# Nanobody design against the ATP-dependent Clp protease adapter protein ClpS

Target sequence: MPRNTSHEHDHGLMVEASKPEVAPPPRYQVLLLNDDYTPMDFVVTVLEQFFNLNLEQATQIMLHVHTRGRGVCGVYSREVAESKVAQVNEFSRMNQHPLLCTMEQA

Starting nanobody, numbered sequentially along the chain: QVQLVESGGGLVQPGGSLRLSCAASGFTFSSYAMTWVRQAPGKGPEWIATILRSGLTAYDDSTKGRFTISRDNAKNTLYLQMTSLKPEDTALYYCAKEDFEKRLSFGRSLDYRGPGTQVTVSS

This is the structural model for those sequences.
Amino acid sequence: MPRNTSHEHDHGLMVEASKPEVAPPPRYQVLLLNDDYTPMDFVVTVLEQFFNLNLEQATQIMLHVHTRGRGVCGVYSREVAESKVAQVNEFSRMNQHPLLCTMEQA
Amino acid sequence: QVQLVESGGGLVQPGGSLRLSCAASGFTFSSYAMTWVRQAPGKGPEWIATILRSGLTAYDDSTKGRFTISRDNAKNTLYLQMTSLKPEDTALYYCAKEDFEKRLSFGRSLDYRGPGTQVTVSS
Repeated sequence: MPRNTSHEHDHGLMVEASKPEVAPPPRYQVLLLNDDYTPMDFVVTVLEQFFNLNLEQATQIMLHVHTRGRGVCGVYSREVAESKVAQVNEFSRMNQHPLLCTMEQA
Repeated sequence: QVQLVESGGGLVQPGGSLRLSCAASGFTFSSYAMTWVRQAPGKGPEWIATILRSGLTAYDDSTKGRFTISRDNAKNTLYLQMTSLKPEDTALYYCAKEDFEKRLSFGRSLDYRGPGTQVTVSS
């Protein structure tokens, strides 16, 4: 009985060898989360200072945090997103606010 | 005491326009952000738009481009100009006084609201 050497040709191995695909680096969205204590004015300040947003843009995102529990501040590379999260959380705690900034893959 | 009284609601056909007013008293109107909120039967309150004491505005995505919030500080009056009205805009519309210095929670922003004015969009 002949063995199945016919599969030698292609197998998924071969597809991968013909032309490598390089996926773009993953992107991360940076988020602010609602809480019952942080003033809305402070959230607007954070958005303007750390996310290059004008007052109207920052106010819209703050109101999404206020009404929907969370708001997307921007989308960045992993390293930039990590830096934004650290800066915002440090700034919030220095100003004695519990505002939480986090990130997740977009 | 804070008092807010909405007016200008009514029945309108789809595609129509209405202008809501909110008369404010009992506080320094020009010192506070003001918000329009609506509530349809069987649903929770929905944020529509906010105007800051500076005059800058923000809108919920569902009404952006169709609704315009404005204020006249000399008359202590808040306005909502509504255009291109849809049946899903049918709701009781309230104005509310905002105090951005105190809370991030939306539920507490409704402590100072009026009784509302009904908007009904129907063929």

All structures and outcomes here are computed predictions, not measurements, and real binding may differ.

## CDR2 position 58

Round 1 put glycine in place of the binder's Ala58 and gave a better predicted binder. The starting design could not be placed on ClpS with confidence, whereas this one could, with Gly58 just brushing target Gln60 and Leu63. Removing the methyl group may have let CDR2 settle against that helix. This design became the reference.

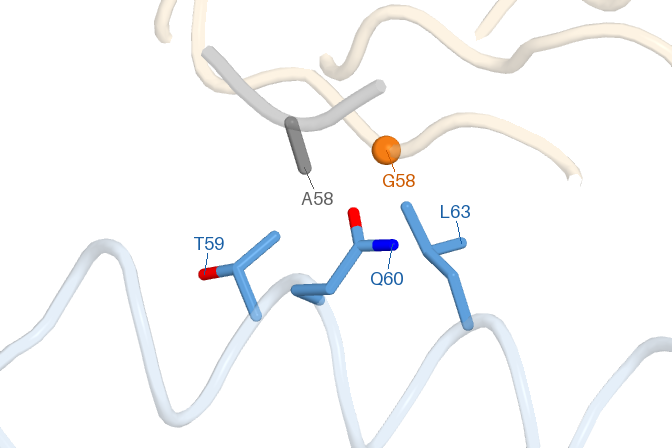
Glycine in place of binder Ala58 near target Thr59, Gln60 and Leu63, with the old residue gray, the new one orange and the target blue. Only one of the repeated predictions is pictured each time, with dashes for its possible hydrogen bonds; the text counts only contacts that most of the models share.

## CDR3 and the neighbouring CDR2 surface

Round 2 combined alanine in place of Thr57 in CDR2 with arginine in place of Ser105 in CDR3, making an equivalent predicted binder. Either residue at 57 only grazed target Thr59, Gln60 and Leu63. Ser105 had hydrogen-bonded to target Asp35 and Asp36; Arg105 instead bonded through its backbone to target Asn34, and binder Phe106 lost its packing against target His66. Neither change was kept.

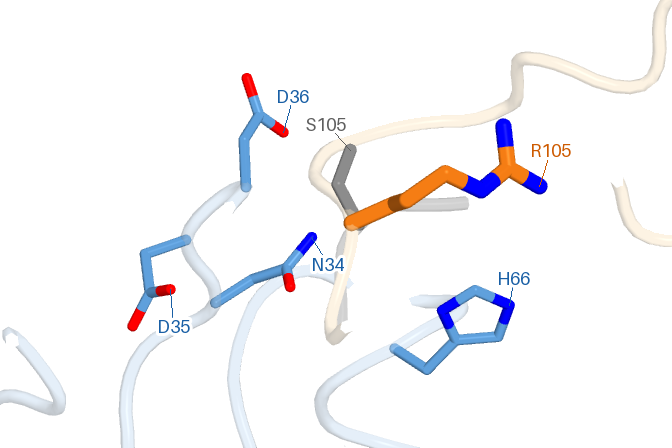
Arginine in place of binder Ser105, with target Asn34, Asp35, Asp36 and His66.

With phenylalanine in place of binder Leu104, round 3 was neither a better nor a poorer predicted binder. Leu104 had sat in a pocket lined by target Asn34, Thr38, Val43, Val65 and His66. The larger ring reached target Met40 and Met62 but gave up Val65 and the backbone hydrogen bond with Thr38, perhaps an even trade. Leucine stayed.

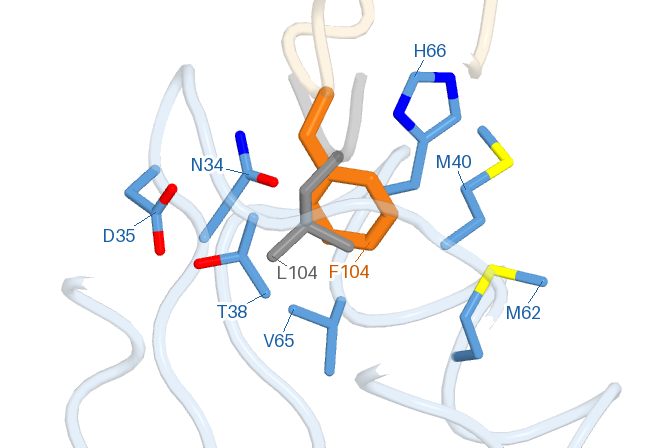
Phenylalanine in place of binder Leu104, among target residues including Asn34, Thr38, Met40, Met62 and His66.

Glycine in place of binder Ser105 yielded a comparable predicted binder in round 4 and was not adopted. The backbone hydrogen bond with target Asp35 survived, as it needs no side chain. The contacts with target Asp36 disappeared, while binder Lys102 gained a backbone bond with target Met40.

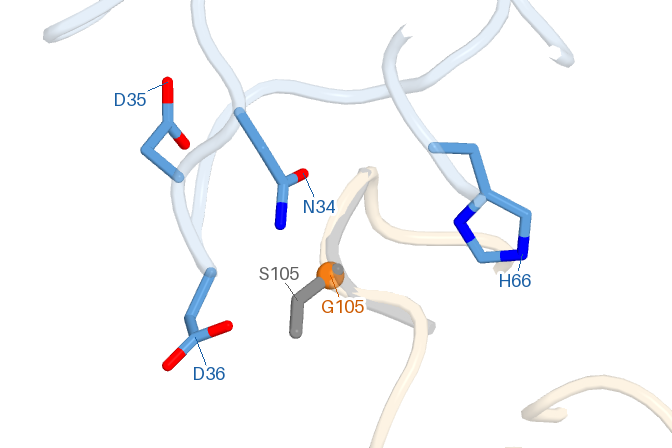
Glycine in place of binder Ser105, beside target Asn34, Asp35, Asp36 and His66.

Round 5 made two CDR3 changes, tyrosine in place of Glu98 and lysine in place of Arg103. As a predicted binder it was about level with the reference, which stood. Tyr98 retained a hydrogen bond to target His66 and lay against it and Met40. Lys103 exchanged arginine's bond to the target Asp36 backbone for packing against Thr38 and His66. Binder Leu104 and Phe106 lost some packing, which may have offset the gains.

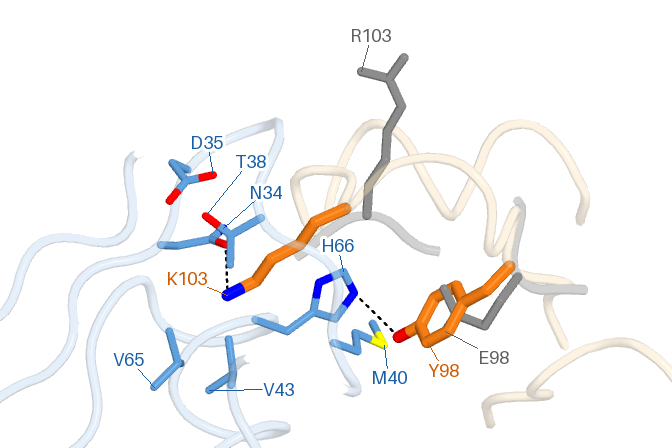
Lysine in place of binder Arg103 and tyrosine in place of Glu98, with target residues including Thr38, Met40 and His66.

## CDR2 positions 57 and 50

Serine in place of binder Thr57, in round 6, made a similar predicted binder and was set aside. Serine skimmed the same target residues as threonine: Thr59, Gln60 and Leu63. Binder Leu52 and Leu104 stopped packing against target Thr59 and His66, respectively, at no evident cost.

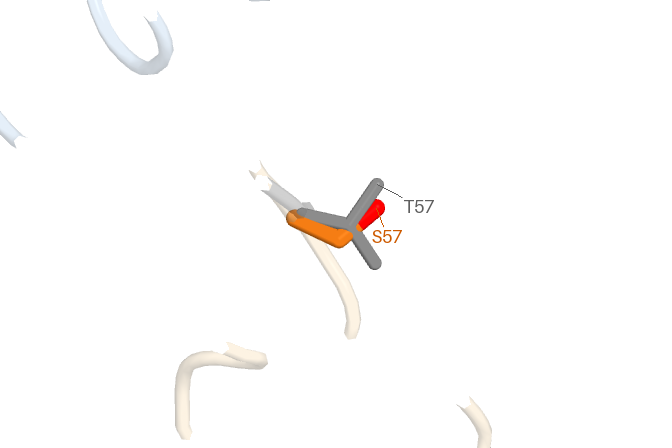
Serine in place of binder Thr57, with no target residue near enough to draw.

Round 7 put isoleucine in place of binder Thr50, and the result was a far poorer predicted binder. Thr50 had rested against target Leu63, but the variant had no reliable placement on the target. Although a hydrophobic residue might seem to suit a leucine neighbour, the extra bulk or the missing hydroxyl may have upset a close fit. Threonine was retained.

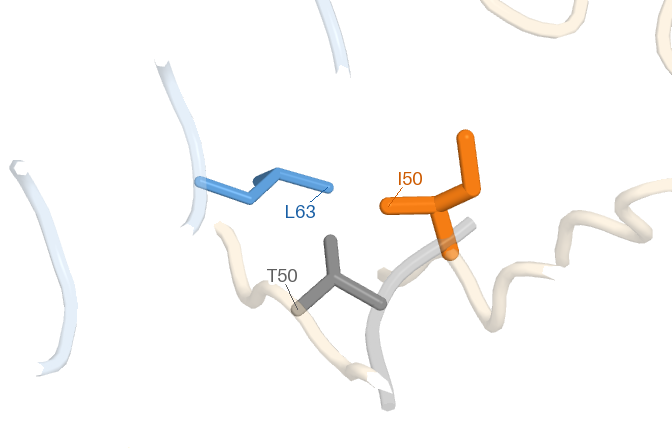
Isoleucine in place of binder Thr50, next to target Leu63.

## CDR3 positions 103 and 105

In round 8, threonine in place of binder Arg103 produced about as good a predicted binder as the reference. Thr103 still bonded to the target Asp36 backbone and added contacts with Tyr37, Thr38 and His66, while binder Leu104 gained a backbone bond to target Asn34. The added contacts do not explain the flat result, and the change was dropped.

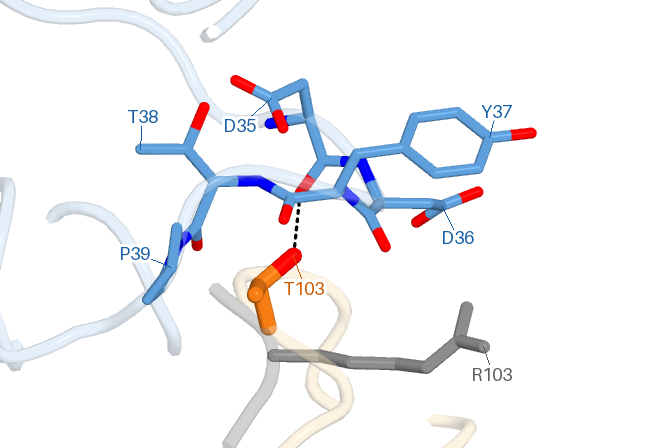
Threonine in place of binder Arg103, along the target stretch from Asp35 to Pro39.

Round 9 paired leucine in place of binder Arg103 with leucine in place of Ser105. This was a far better predicted binder and became the reference. Arg103 had only bonded to the target Asp36 backbone. Leu103 took over the pocket from binder Leu104, nestling among target Asn34, Asp35, Thr38, Val43, Met62, Val65 and His66, with its backbone bonded to Asn34, Thr38 and His66.

The loop had in effect slipped by one residue. Binder Leu104 inherited Ser105's backbone bond with target Asp35, leaving Leu105 in only faint contact, and binder Glu101 gained packing and a backbone bond with target Met40. Burying a leucine in this alignment plausibly suited the partly hydrophobic pocket, though this round alone could not separate the two changes.

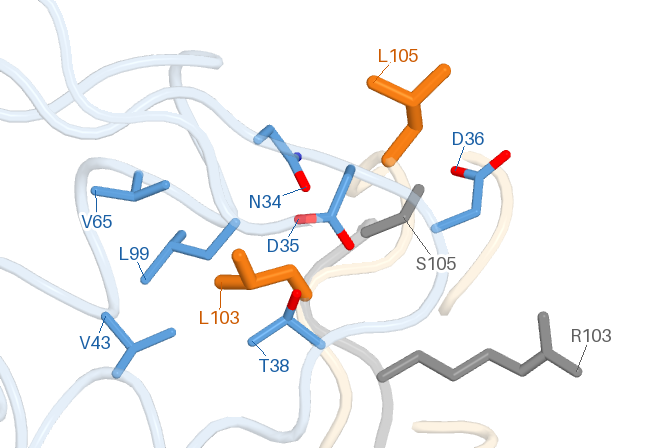
Leucines in place of binder Arg103 and Ser105, with target residues including Asn34, Asp35, Thr38, Val43 and Val65.

Arginine in place of binder Leu103, with Leu105 retained, made round 10 a much poorer predicted binder. The long, charged side chain only skirted target residues Asp36 to Met40. Binder Glu101 lost its hold on target Met40, and binder Glu98 its bond to target His66. Leu105 could therefore not sustain the gain without Leu103, which was kept.

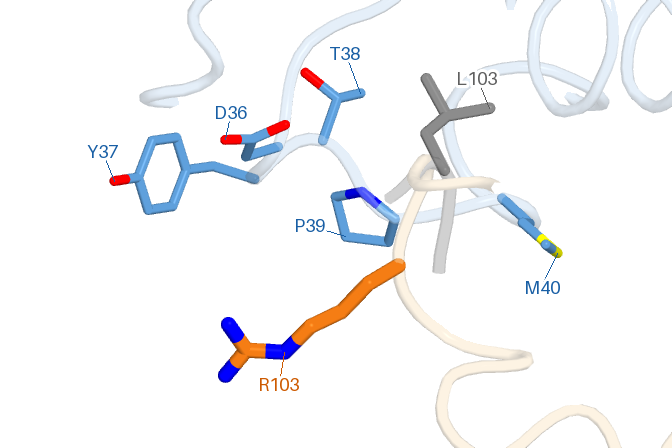
Arginine in place of binder Leu103 near target Asp36 to Met40, with the old binder laid onto the new pose.

## CDR2 positions 56 to 58 and CDR3 position 104

Round 11 tried serine in place of binder Thr57 on the current reference and gave an essentially unchanged predicted binder. Light contact with target Thr59 and Leu63 remained, and that with Gln60 lapsed. Threonine's methyl group seemed to matter little, and the reference stayed as it was.

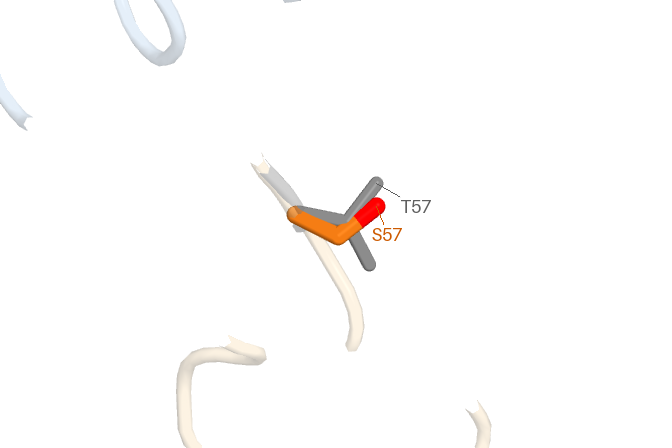
Serine in place of binder Thr57, with no target residue within drawing distance.

Lysine in place of binder Leu56 came with phenylalanine in place of Leu104 in round 12, giving a far poorer predicted binder. Leu56 had leaned on target Leu55 and Thr59; lysine kept only Leu55. Phe104 preserved leucine's contacts and added a backbone bond to target Asn34, but binder Leu103 lost its bonds to target Asn34 and His66 and its packing against Met62. New packing by binder Leu52 and Lys102 evidently did not compensate. A loosened Leu103 may explain the result, but neither change could be blamed alone, and both were discarded.

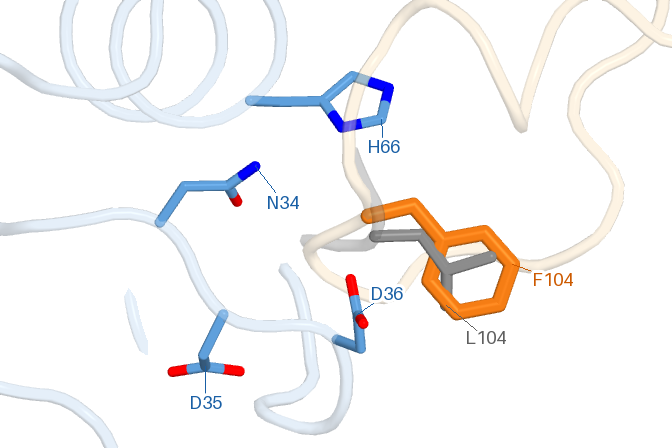
Phenylalanine in place of binder Leu104, with target Asn34, Asp35, Asp36 and His66.

Round 13, with arginine in place of binder Gly58, was a much poorer predicted binder. Glycine had lain lightly against target Gln60 and Leu63, and with arginine no dependable complex emerged. There was probably too little room beside the helix for a long side chain, and glycine stayed.

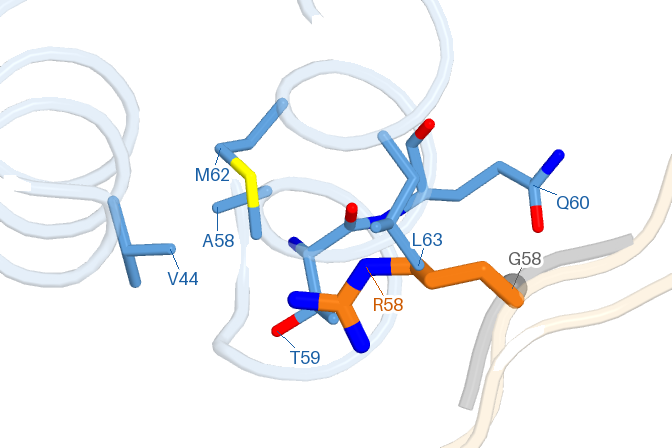
Arginine in place of binder Gly58, laid onto the earlier pose near target residues including Thr59, Gln60, Met62 and Leu63.

## CDR3 positions 103 and 98

Serine in place of binder Leu103 gave a far poorer predicted binder in round 14 and was not carried forward. Ser103 bonded to the target Asp35 backbone and touched Thr38, but lacked leucine's contacts with Val43, Met62 and Val65. Binder Glu101 also let go of target Met40. Serine was presumably too small and polar to fill the pocket.

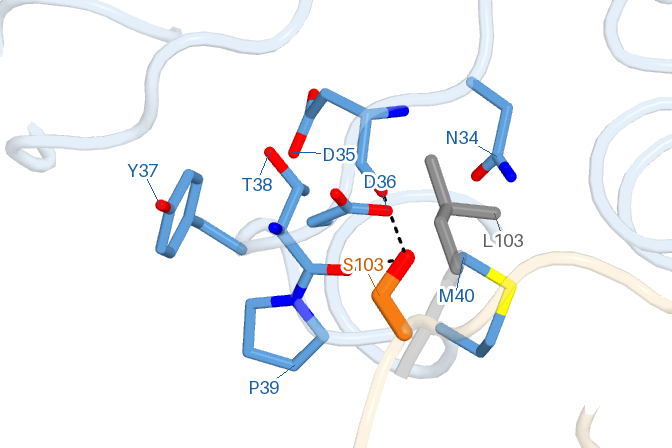
Serine in place of binder Leu103, beside the target stretch from Asn34 to Met40.

Round 15 put leucine in place of binder Glu98, producing a better predicted binder that became the reference. Glutamate's hydrogen bond to target His66 gave way to glancing contact with Met40 and His66, so the contacts alone do not explain the gain. One possibility is that it helped to remove a charge here without adding a bulky ring like the tyrosine of round 5.

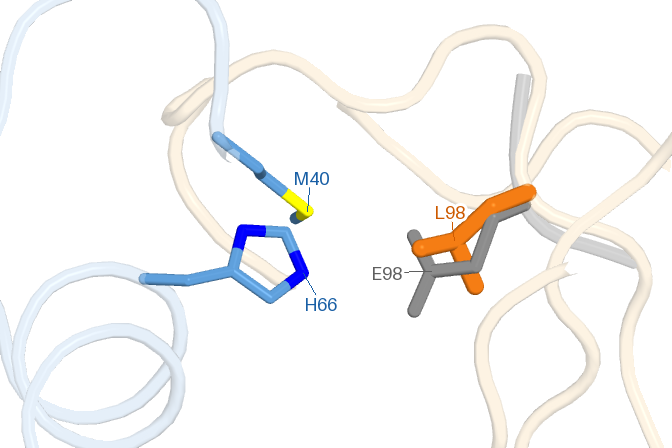
Leucine in place of binder Glu98, near target Met40 and His66.

## CDR2 beside target Gln60 and Leu63

Histidine in place of binder Gly58 made round 16 a far poorer predicted binder, and the reference was unchanged. Where glycine had allowed a light touch on target Gln60 and Leu63, histidine left the binder's position uncertain. Alanine and arginine had done the same, suggesting that this spot had little space for any side chain.

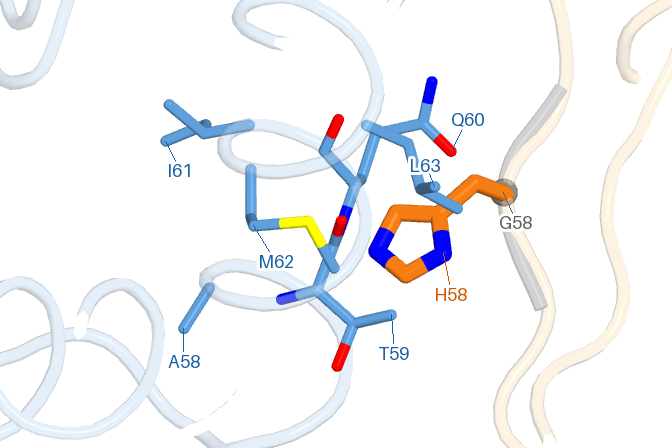
Histidine in place of binder Gly58, laid onto the earlier pose beside target residues Ala58 to Leu63.

## The whole interface

The best design came from round 15 and was a far better predicted binder than the start, with a confidently modelled interface. It carried glycine in place of Ala58 and leucines in place of Glu98, Arg103 and Ser105.

Final sequence: QVQLVESGGGLVQPGGSLRLSCAASGFTFSSYAMTWVRQAPGKGPEWIATILRSGLTGYDDSTKGRFTISRDNAKNTLYLQMTSLKPEDTALYYCAKLDFEKLLLFGRSLDYRGPGTQVTVSS

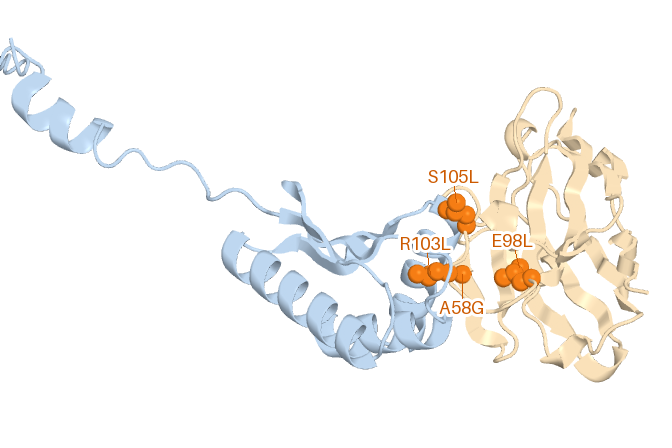
The final complex, with ClpS pale blue, the nanobody pale orange and the side chains that differ from the start as orange spheres.

The predictions favored a leucine at binder position 103, seated against target Val43, Met62 and Val65. Around it, the backbones of binder Glu101, Leu103, Leu104 and Phe106 hydrogen-bonded to target Asn34, Asp35, Thr38, Met40 and His66. A second patch set binder Trp47 and Thr50 against target Leu63, and binder Leu56 against target Leu55 and Thr59. Salt bridges, which no round tested, joined binder Asp60 and Asp61 to target Arg68, and binder Arg108 to target Asp36.

Elsewhere on the binder, the predictions preferred glycine at 58, threonine over isoleucine at 50 and leucine over glutamate at 98, while 57 tolerated the small residues tried. They disfavored arginine or serine at 103, every side chain tried at 58, and the combination of lysine at 56 with phenylalanine at 104.